Student: The target is a CENP-V/GFA domain-containing protein from Acinetobacter.

Target sequence: MMKNTPIIQQGSCTCGQSTFSVEGTPLVRFICHCQICQDIYKKPFADVVIFPEKSVKLLEADSVEFKKFRAPPAVNRGICKSCAKPVFGVMWVAPFTRFAFVPAMNLADSTQLPEAVGHVFYHRHVNEMYDGLPKVSGYVSSQLFLSQKIFKSLIQHNFSA

Starting minibinder sequence: DPDEERAIPGIIKFVAKQLGVSEKEAGAAVNEVVKKMRANGEPFPPLKIMFLAAAIVRRRRAQ

Predicted starting complex, target first:
């Protein structure tokens, strides 16, 4: 299994008004076909990279409004006040365990990003995908698949002392 | 939700494997989290269950 490497770059919303920095190792990349992602991104799917929250810092805090669009998992999604497009989302999972969900399209250099682990909520796909990656359908199955990838990745990054 | 309930045994096995603990110990932690979520009327997101259960296992072992 290839290990993810640390990256340092900047990102922004589509209009460029909401900028952020990323410094750290991406945990998981996945392709989300859920309806919320389709609606927010105005695309057939969202390509998302998960980082520890501490790795992602908003550079213009007042440019972004955070809100939740639906029930669990409840990602608190940052939306640019100027263009109404996604910036990045945040999710608190447990004490001292918070994640940032960064759209790959918002990062300056996608060539530094790891390969996606698979597609989730695939029962909602608009277009069939032929990339050879796992395609997981169903709400619970998708959450379980993604959760297992995230949990395993974080355990691997946080070795016992 | 019946699909969420059916996932719980698999979550226990996965957590036990990743933490290197018995299924009994992982199950006690997972079931504690699930019990609190049921009492609060919360849905059962696997990610939150996994991380909260891991926190319980680690806290109990530190005592």
């Amino acid at each position: 299994m290839m290990k993810n490497t640390p990256i340092i770059q900047q990102g922004s919303c589509t209009c460029g008004q909401s900028t952020f920095s990323v410094e750290g190792t991406p945990l998981v990349r996945f392709i989300c076909h859920c309806q919320i992602c389709q609606d927010i991104y105005k695309k057939p799917f969202a390509d998302v990279v998960i980082f520890p929250e501490k790795s992602v810092k908003l550079l213009e805090a007042d440019s972004v409004e955070f809100k939740k669009f639906r029930a669990p998992p409840a990602v608190n999604r940052g939306i640019c006040k100027s263009c109404a497009k996604p910036v990045f989302g945040v999710m608190w999972v447990a004490p001292f365990t918070r994640f940032a969900f960064v759209p790959a399209m918002n990062l300056a250099d996608s060539t530094q990003l790891p390969e996606a682990v698979g597609h989730v909520f695939y029962h909602r796909h608009v277009n069939e995908m032929y990339d050879g990656l796992p395609k997981v359908s169903g709400y619970v199955s998708s959450q379980l698949f993604l959760s297992q990838k995230i949990f395993k990745s974080l355990i691997q990054h946080n070795f016992s002392a | 939700d019946p699909d969420e309930e059916r996932a719980i045994p698999g979550i226990i096995k996965f957590v036990a494997k990743q933490l290197g603990v018995s299924e009994k110990e992982a199950g006690a932690a997972v079931n504690e989290v699930v019990k609190k979520m049921r009492a609060n009327g919360e849905p059962f997101p696997p990610l939150k269950i996994m991380f909260l259960a891991a926190a319980i296992v680690r806290r109990r072992r530190a005592q």

Tutor: All the structures and binding effects here come from computation, not measurement.

Student: The first candidate swaps the binder's leucine 52 to isoleucine, in helix 3. The leucine rests against the target's Ala94. What happens?

Tutor: The swap is predicted to be neutral, so the starting design remains our baseline. Isoleucine also meets Ala94, and the two similarly sized hydrocarbons seem interchangeable here.

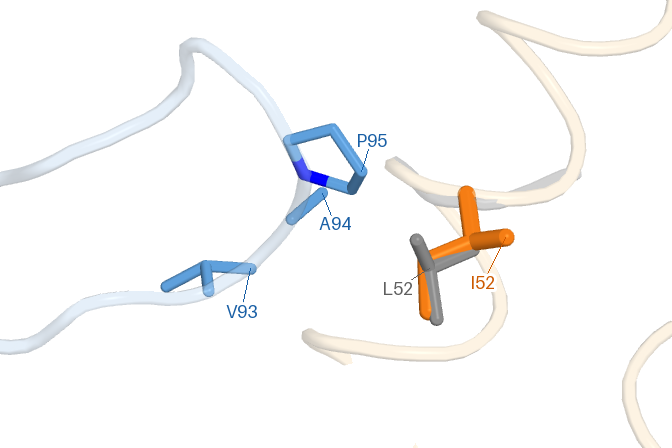
Leucine 52 to isoleucine near target Val93, Ala94 and Pro95, with the old side chain gray, the new one orange and target residues blue. Only one of the repeated predictions is pictured each time, with dashes for its possible hydrogen bonds; the text counts only contacts that most of the models share.

Student: What about proline 46 to histidine with phenylalanine 51 to lysine, both in helix 3? The proline touches target Gln143 and Leu144, and the phenylalanine touches Val93, Thr97, Phe99, Phe151 and Leu154.

Tutor: Computed binding goes down sharply. His46 hydrogen-bonds to the target's Leu144 backbone and Lys51 to Thr97, but the ring's hydrophobic contacts are gone. A charge probably suits that greasy patch poorly, though either swap could contribute.

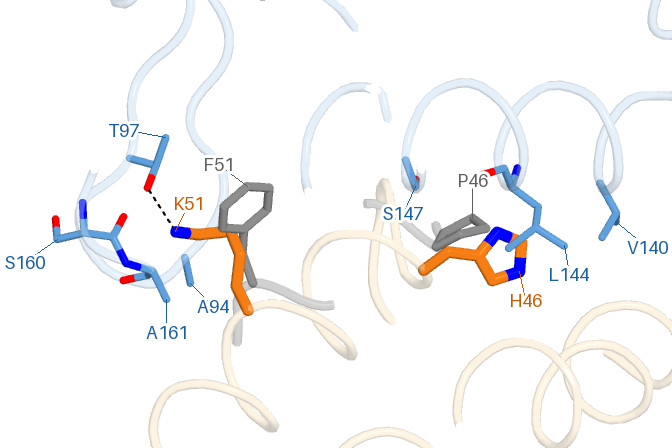
Proline 46 to histidine and phenylalanine 51 to lysine, with target residues including Thr97, Val140 and Leu144.

Student: Suppose we change phenylalanine 14 to glutamine in helix 1, and proline 43 to glutamine in a loop. Phe14 lies against target Gln148 and Phe151, and Pro43 against target Pro72.

Tutor: That candidate is predicted to bind far more weakly. Gln14 keeps both partners, but Gln43 only grazes target Pro73, and the binder's Phe51 loses target Phe99 and Phe151. The pair may disturb packing well beyond the swapped sites.

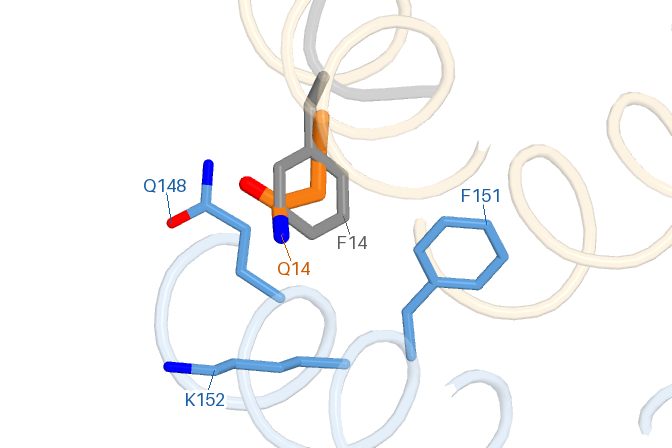
Phenylalanine 14 to glutamine beside target Gln148, Phe151 and Lys152.

Student: And proline 46 to alanine alone, where the proline meets target Gln143 and Leu144?

Tutor: The predicted effect is negative. Alanine keeps Leu144 but loses Gln143. Proline's ring probably fills this spot better, and it may also steady the start of helix 3.

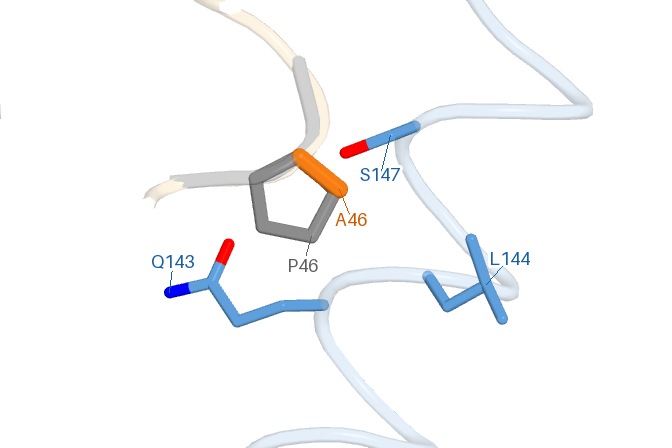
Proline 46 to alanine near target Gln143, Leu144 and Ser147.

Student: How does phenylalanine 14 to methionine fare with phenylalanine 51 to aspartate? The first ring touches target Gln148 and Phe151, and the second the patch around Phe99 and Leu154.

Tutor: The modelled interface deteriorates badly. Met14 retains both neighbours, whereas Asp51 is left with a hydrogen bond to target Thr97. Putting a charge by a hydrophobic patch again looks costly, although the swaps aren't separated.

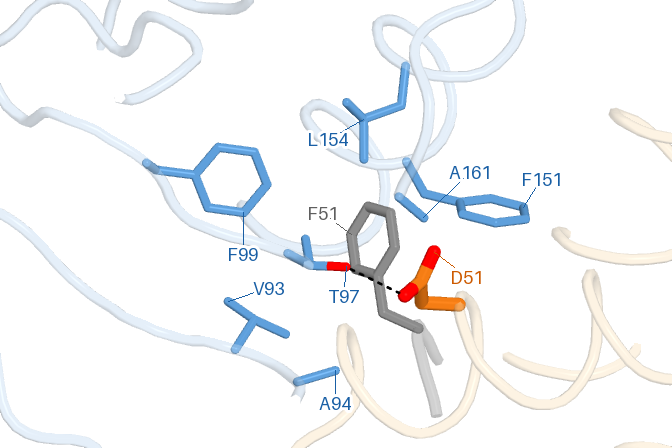
Phenylalanine 51 to aspartate among target residues including Val93, Thr97, Phe99 and Leu154.

Student: Take aspartate 3 to serine with phenylalanine 14 to threonine, both in helix 1. Asp3 contacts target Val140, and Phe14 contacts target Gln148 and Phe151.

Tutor: Together they are predicted to be beneficial, and both enter the baseline. Ser3 only brushes Val140, while Thr14 sits against Gln148 and hydrogen-bonds to it. A small hydroxyl side chain plausibly suits that amide, but the gain belongs to the pair.

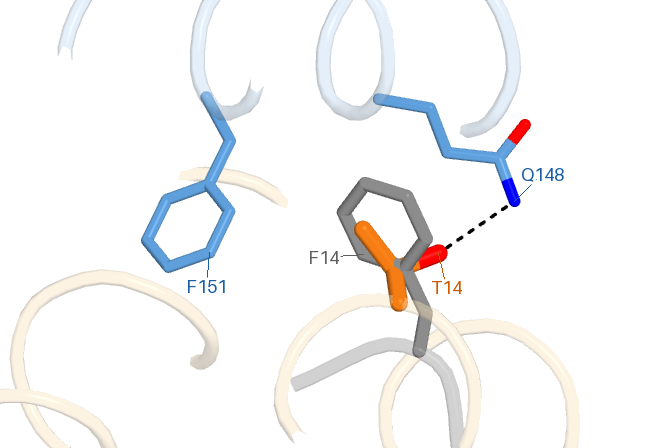
Phenylalanine 14 to threonine beside target Gln148 and Phe151.

Student: On that baseline, what does leucine 47 to isoleucine do? This helix 3 leucine nestles among target Val93, Phe99, Ser147, Ile150 and Phe151, with a backbone hydrogen bond to Ser147.

Tutor: Computed binding is about unchanged, so leucine stays. Isoleucine loses both aromatic partners but keeps the rest, including the hydrogen bond, which is apparently enough.

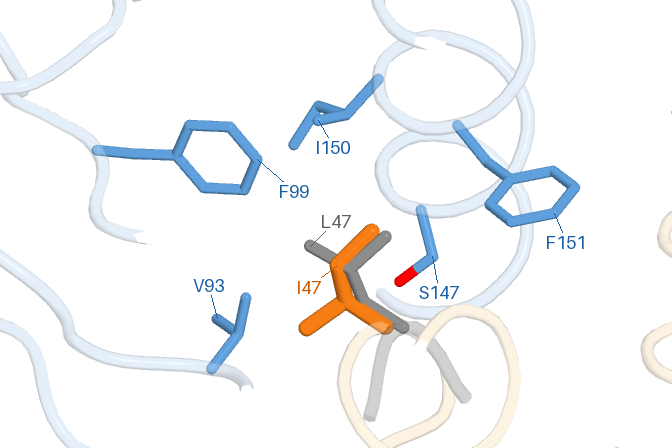
Leucine 47 to isoleucine amid target Val93, Phe99, Ser147, Ile150 and Phe151.

Student: And leucine 47 to tyrosine, in that same pocket?

Tutor: The predicted effect is strongly negative. The backbone bond survives, but tyrosine lies against target Pro73, Met91 and Val93, giving up Phe99, Ile150 and Phe151. It is probably too bulky to sit where leucine does.

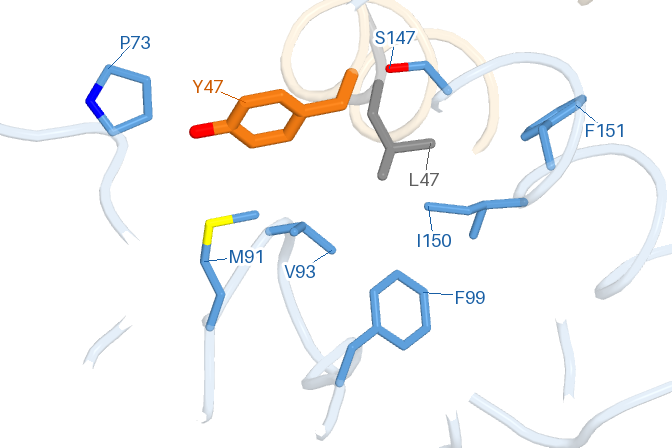
Leucine 47 to tyrosine with target residues including Pro73, Met91, Val93 and Phe99.

Student: Alanine 7, in helix 1, just skims target Val140 and Leu144. What comes of alanine 7 to glutamine?

Tutor: This candidate is predicted to bind more weakly. Glutamine leans on Val140 and hydrogen-bonds to its backbone, so the contacts don't explain the loss. Perhaps pinning down a flexible polar chain costs more than the bond returns.

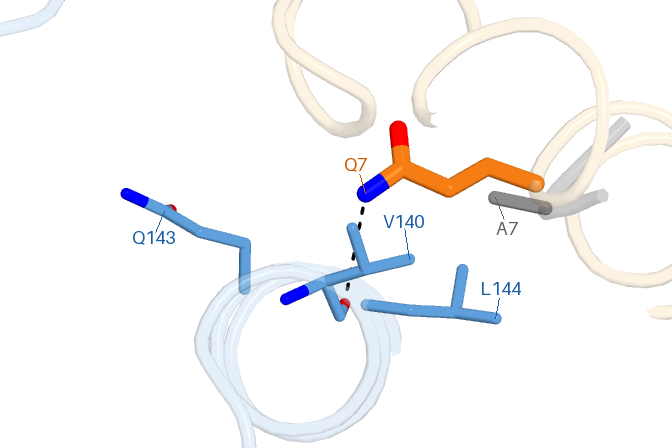
Alanine 7 to glutamine near target Val140, Gln143 and Leu144.

Student: Also in helix 1, what about glutamate 4 to alanine with valine 15 to lysine? The old residues lightly touch target Val140 and Phe151, respectively.

Tutor: The pair is predicted to be highly deleterious. The binder can't be placed reliably on the target, so there are no new contacts to interpret. A charge in the nonpolar space beside Phe151 is one possible cause, but losing the glutamate may matter too.

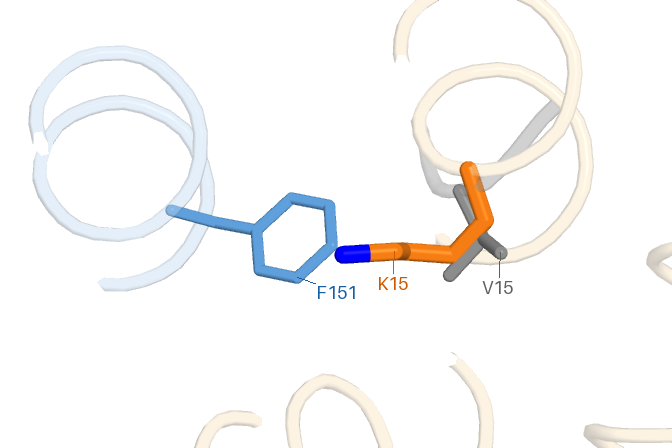
Valine 15 to lysine near target Phe151, with the variant overlaid on the baseline's pose.

Student: Consider glutamine 18 to methionine. That helix 1 glutamine lies along target Phe151, Lys152 and Ile155.

Tutor: Computed binding goes down steeply. Methionine keeps Phe151 and Lys152 but loses Ile155. That seems a small change for such a drop, so the polar amide may itself be useful near the lysine.

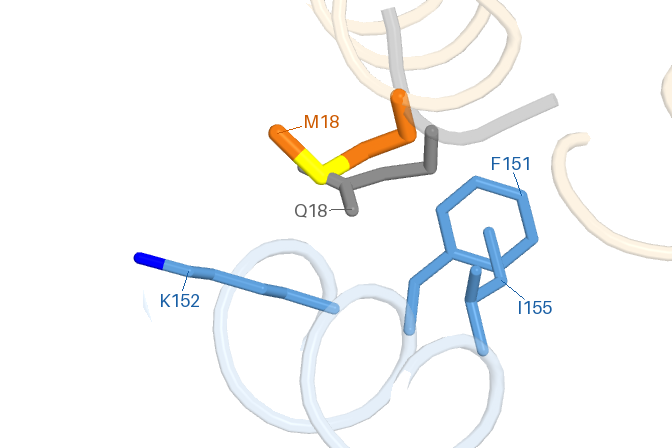
Glutamine 18 to methionine beside target Phe151, Lys152 and Ile155.

Student: What of arginine 58 to valine, in helix 3, where the arginine only grazes target Ile155?

Tutor: The predicted effect is neutral, and the baseline stands. Valine makes no lasting contact with the target, which suggests the arginine's light touch contributes little.

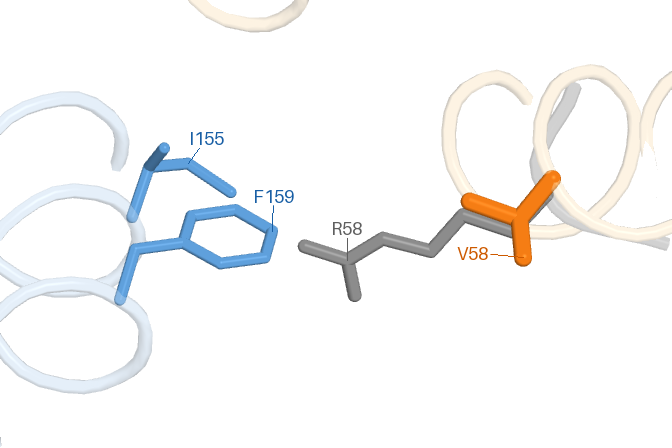
Arginine 58 to valine near target Ile155 and Phe159.

Student: Another candidate pairs serine 3 to glutamate with alanine 28 to glutamate. Ser3 brushes target Val140, while Ala28, in helix 2, has no regular target partner.

Tutor: Computed binding holds roughly level, and neither swap is kept. Glu3 settles against Val140, Glu28 stays out of the interface, and the binder's Phe51 loses target Thr97. An acid seems tolerated at position 3, hinting that Thr14 matters more in the earlier gain.

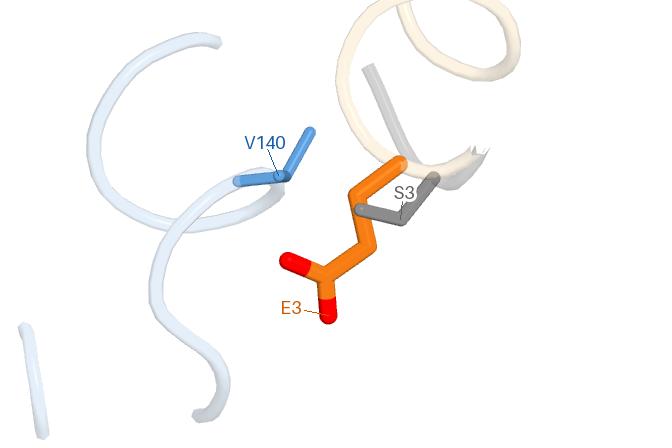
Serine 3 to glutamate beside target Val140.

Student: How about leucine 19 to glycine in helix 1, with lysine 48 to leucine in helix 3? The old residues make glancing contact with target Ile155 and Val93, respectively.

Tutor: The modelled interface deteriorates severely. Leu48 reaches target Pro95, but Gly19 has no stable partner. Contacts shift elsewhere too, with the binder's Thr14 gaining target Phe151 as its Ala54 loses it. Glycine may loosen helix 1, though the effect can't be assigned to one swap.

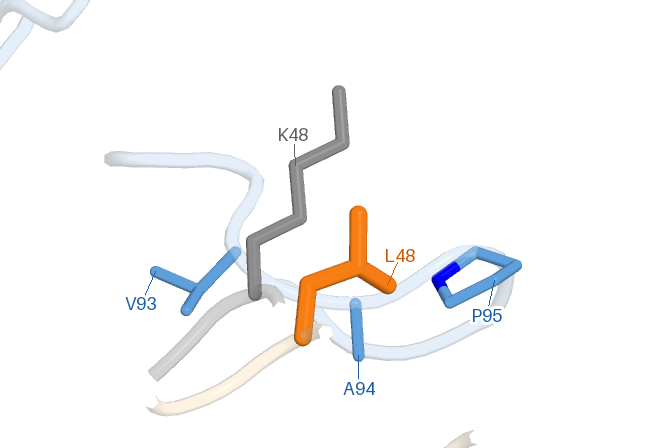
Lysine 48 to leucine near target Val93, Ala94 and Pro95.

Student: What does phenylalanine 51 to isoleucine do? In this baseline, the ring touches target Thr97, Phe99 and Leu154.

Tutor: Computed binding goes up, and Ile51 joins the baseline. It contacts target Ala94, Thr97 and Leu154, while the binder's Leu19 closes onto target Ile155. Unlike lysine or aspartate, isoleucine keeps the site hydrophobic, and its smaller size may let the helices sit more snugly.

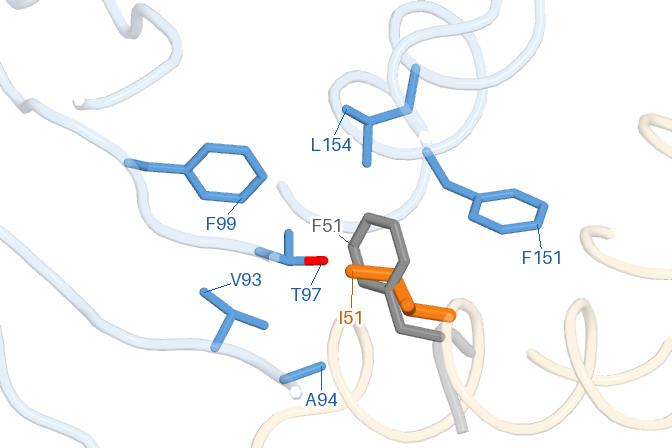
Phenylalanine 51 to isoleucine among target residues including Ala94, Thr97, Phe99 and Leu154.

Student: And leucine 47 to tryptophan? Leucine still occupies the pocket formed by target Val93, Phe99, Ser147, Ile150 and Phe151.

Tutor: That swap is predicted to be strongly deleterious. Tryptophan keeps most partners and the backbone bond, but trades Phe151 for target Met91, and the binder's Ile51 loses target Ala94. As with tyrosine, a large ring probably crowds a pocket that accepts leucine or isoleucine.

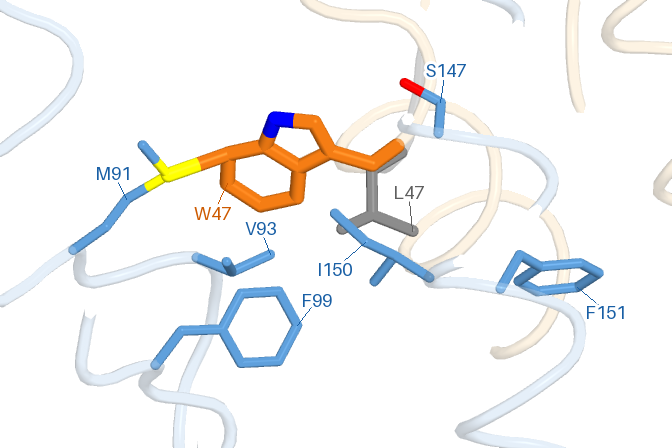
Leucine 47 to tryptophan with target residues including Met91, Phe99, Ile150 and Phe151.

Student: In the loop before helix 3, the binder's Pro45 rests on target Pro73. What happens with proline 45 to phenylalanine?

Tutor: The modelled interface improves, making this the baseline. Phe45 keeps Pro73 and adds target Met91 and Val93, while the binder's Pro43 gains target Pro72 and Pro73. From the loop, a ring can apparently cover this hydrophobic surface without displacing the binder's Leu47.

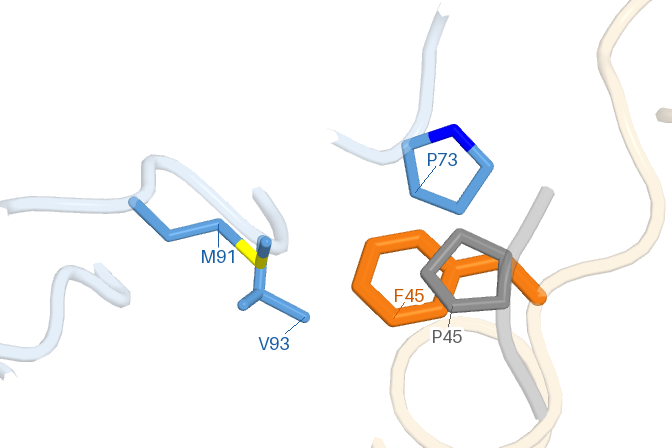
Proline 45 to phenylalanine beside target Pro73, Met91 and Val93.

Student: Which candidate is best overall?

Tutor: That one, which is predicted to bind far more tightly than the start and has a confidently modelled interface. It carries aspartate 3 to serine, phenylalanine 14 to threonine, proline 45 to phenylalanine and phenylalanine 51 to isoleucine.

Its sequence: DPSEERAIPGIIKTVAKQLGVSEKEAGAAVNEVVKKMRANGEPFFPLKIMILAAAIVRRRRAQ

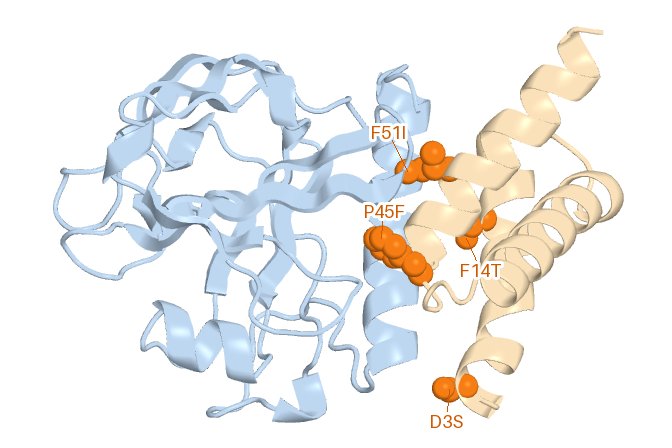
The whole final complex, with the target pale blue, the binder pale orange and side chains that differ from the start as orange spheres.

Student: So what does this target want from a binder?

Tutor: The predictions favor hydrophobic side chains of fitting size on helix 3 and the loop before it. That means leucine or isoleucine at 47 by target Val93 and Ile150, with a backbone bond to Ser147, and isoleucine at 51 against target Leu154. They also favor proline at 46 against target Gln143 and Leu144, and phenylalanine at 45 over target Pro73, Met91 and Val93. The binder's Val15, Met50 and Ala54 cover target Phe151, though the latter two are never varied.

On helix 1, they favor glutamine at 18 along target Phe151, Lys152 and Ile155, and probably threonine at 14 bonding to target Gln148. Binder positions 3, 28, 52 and 58 look tolerant of the swaps tried.

They disfavor large aromatics at 47, alanine at 46, methionine at 18 and glutamine at 7. Paired swaps also argue, less firmly, against a charge at 51 or 15 and glycine at 19. In these models, a new hydrogen bond is seldom worth having if it disturbs the hydrophobic fit.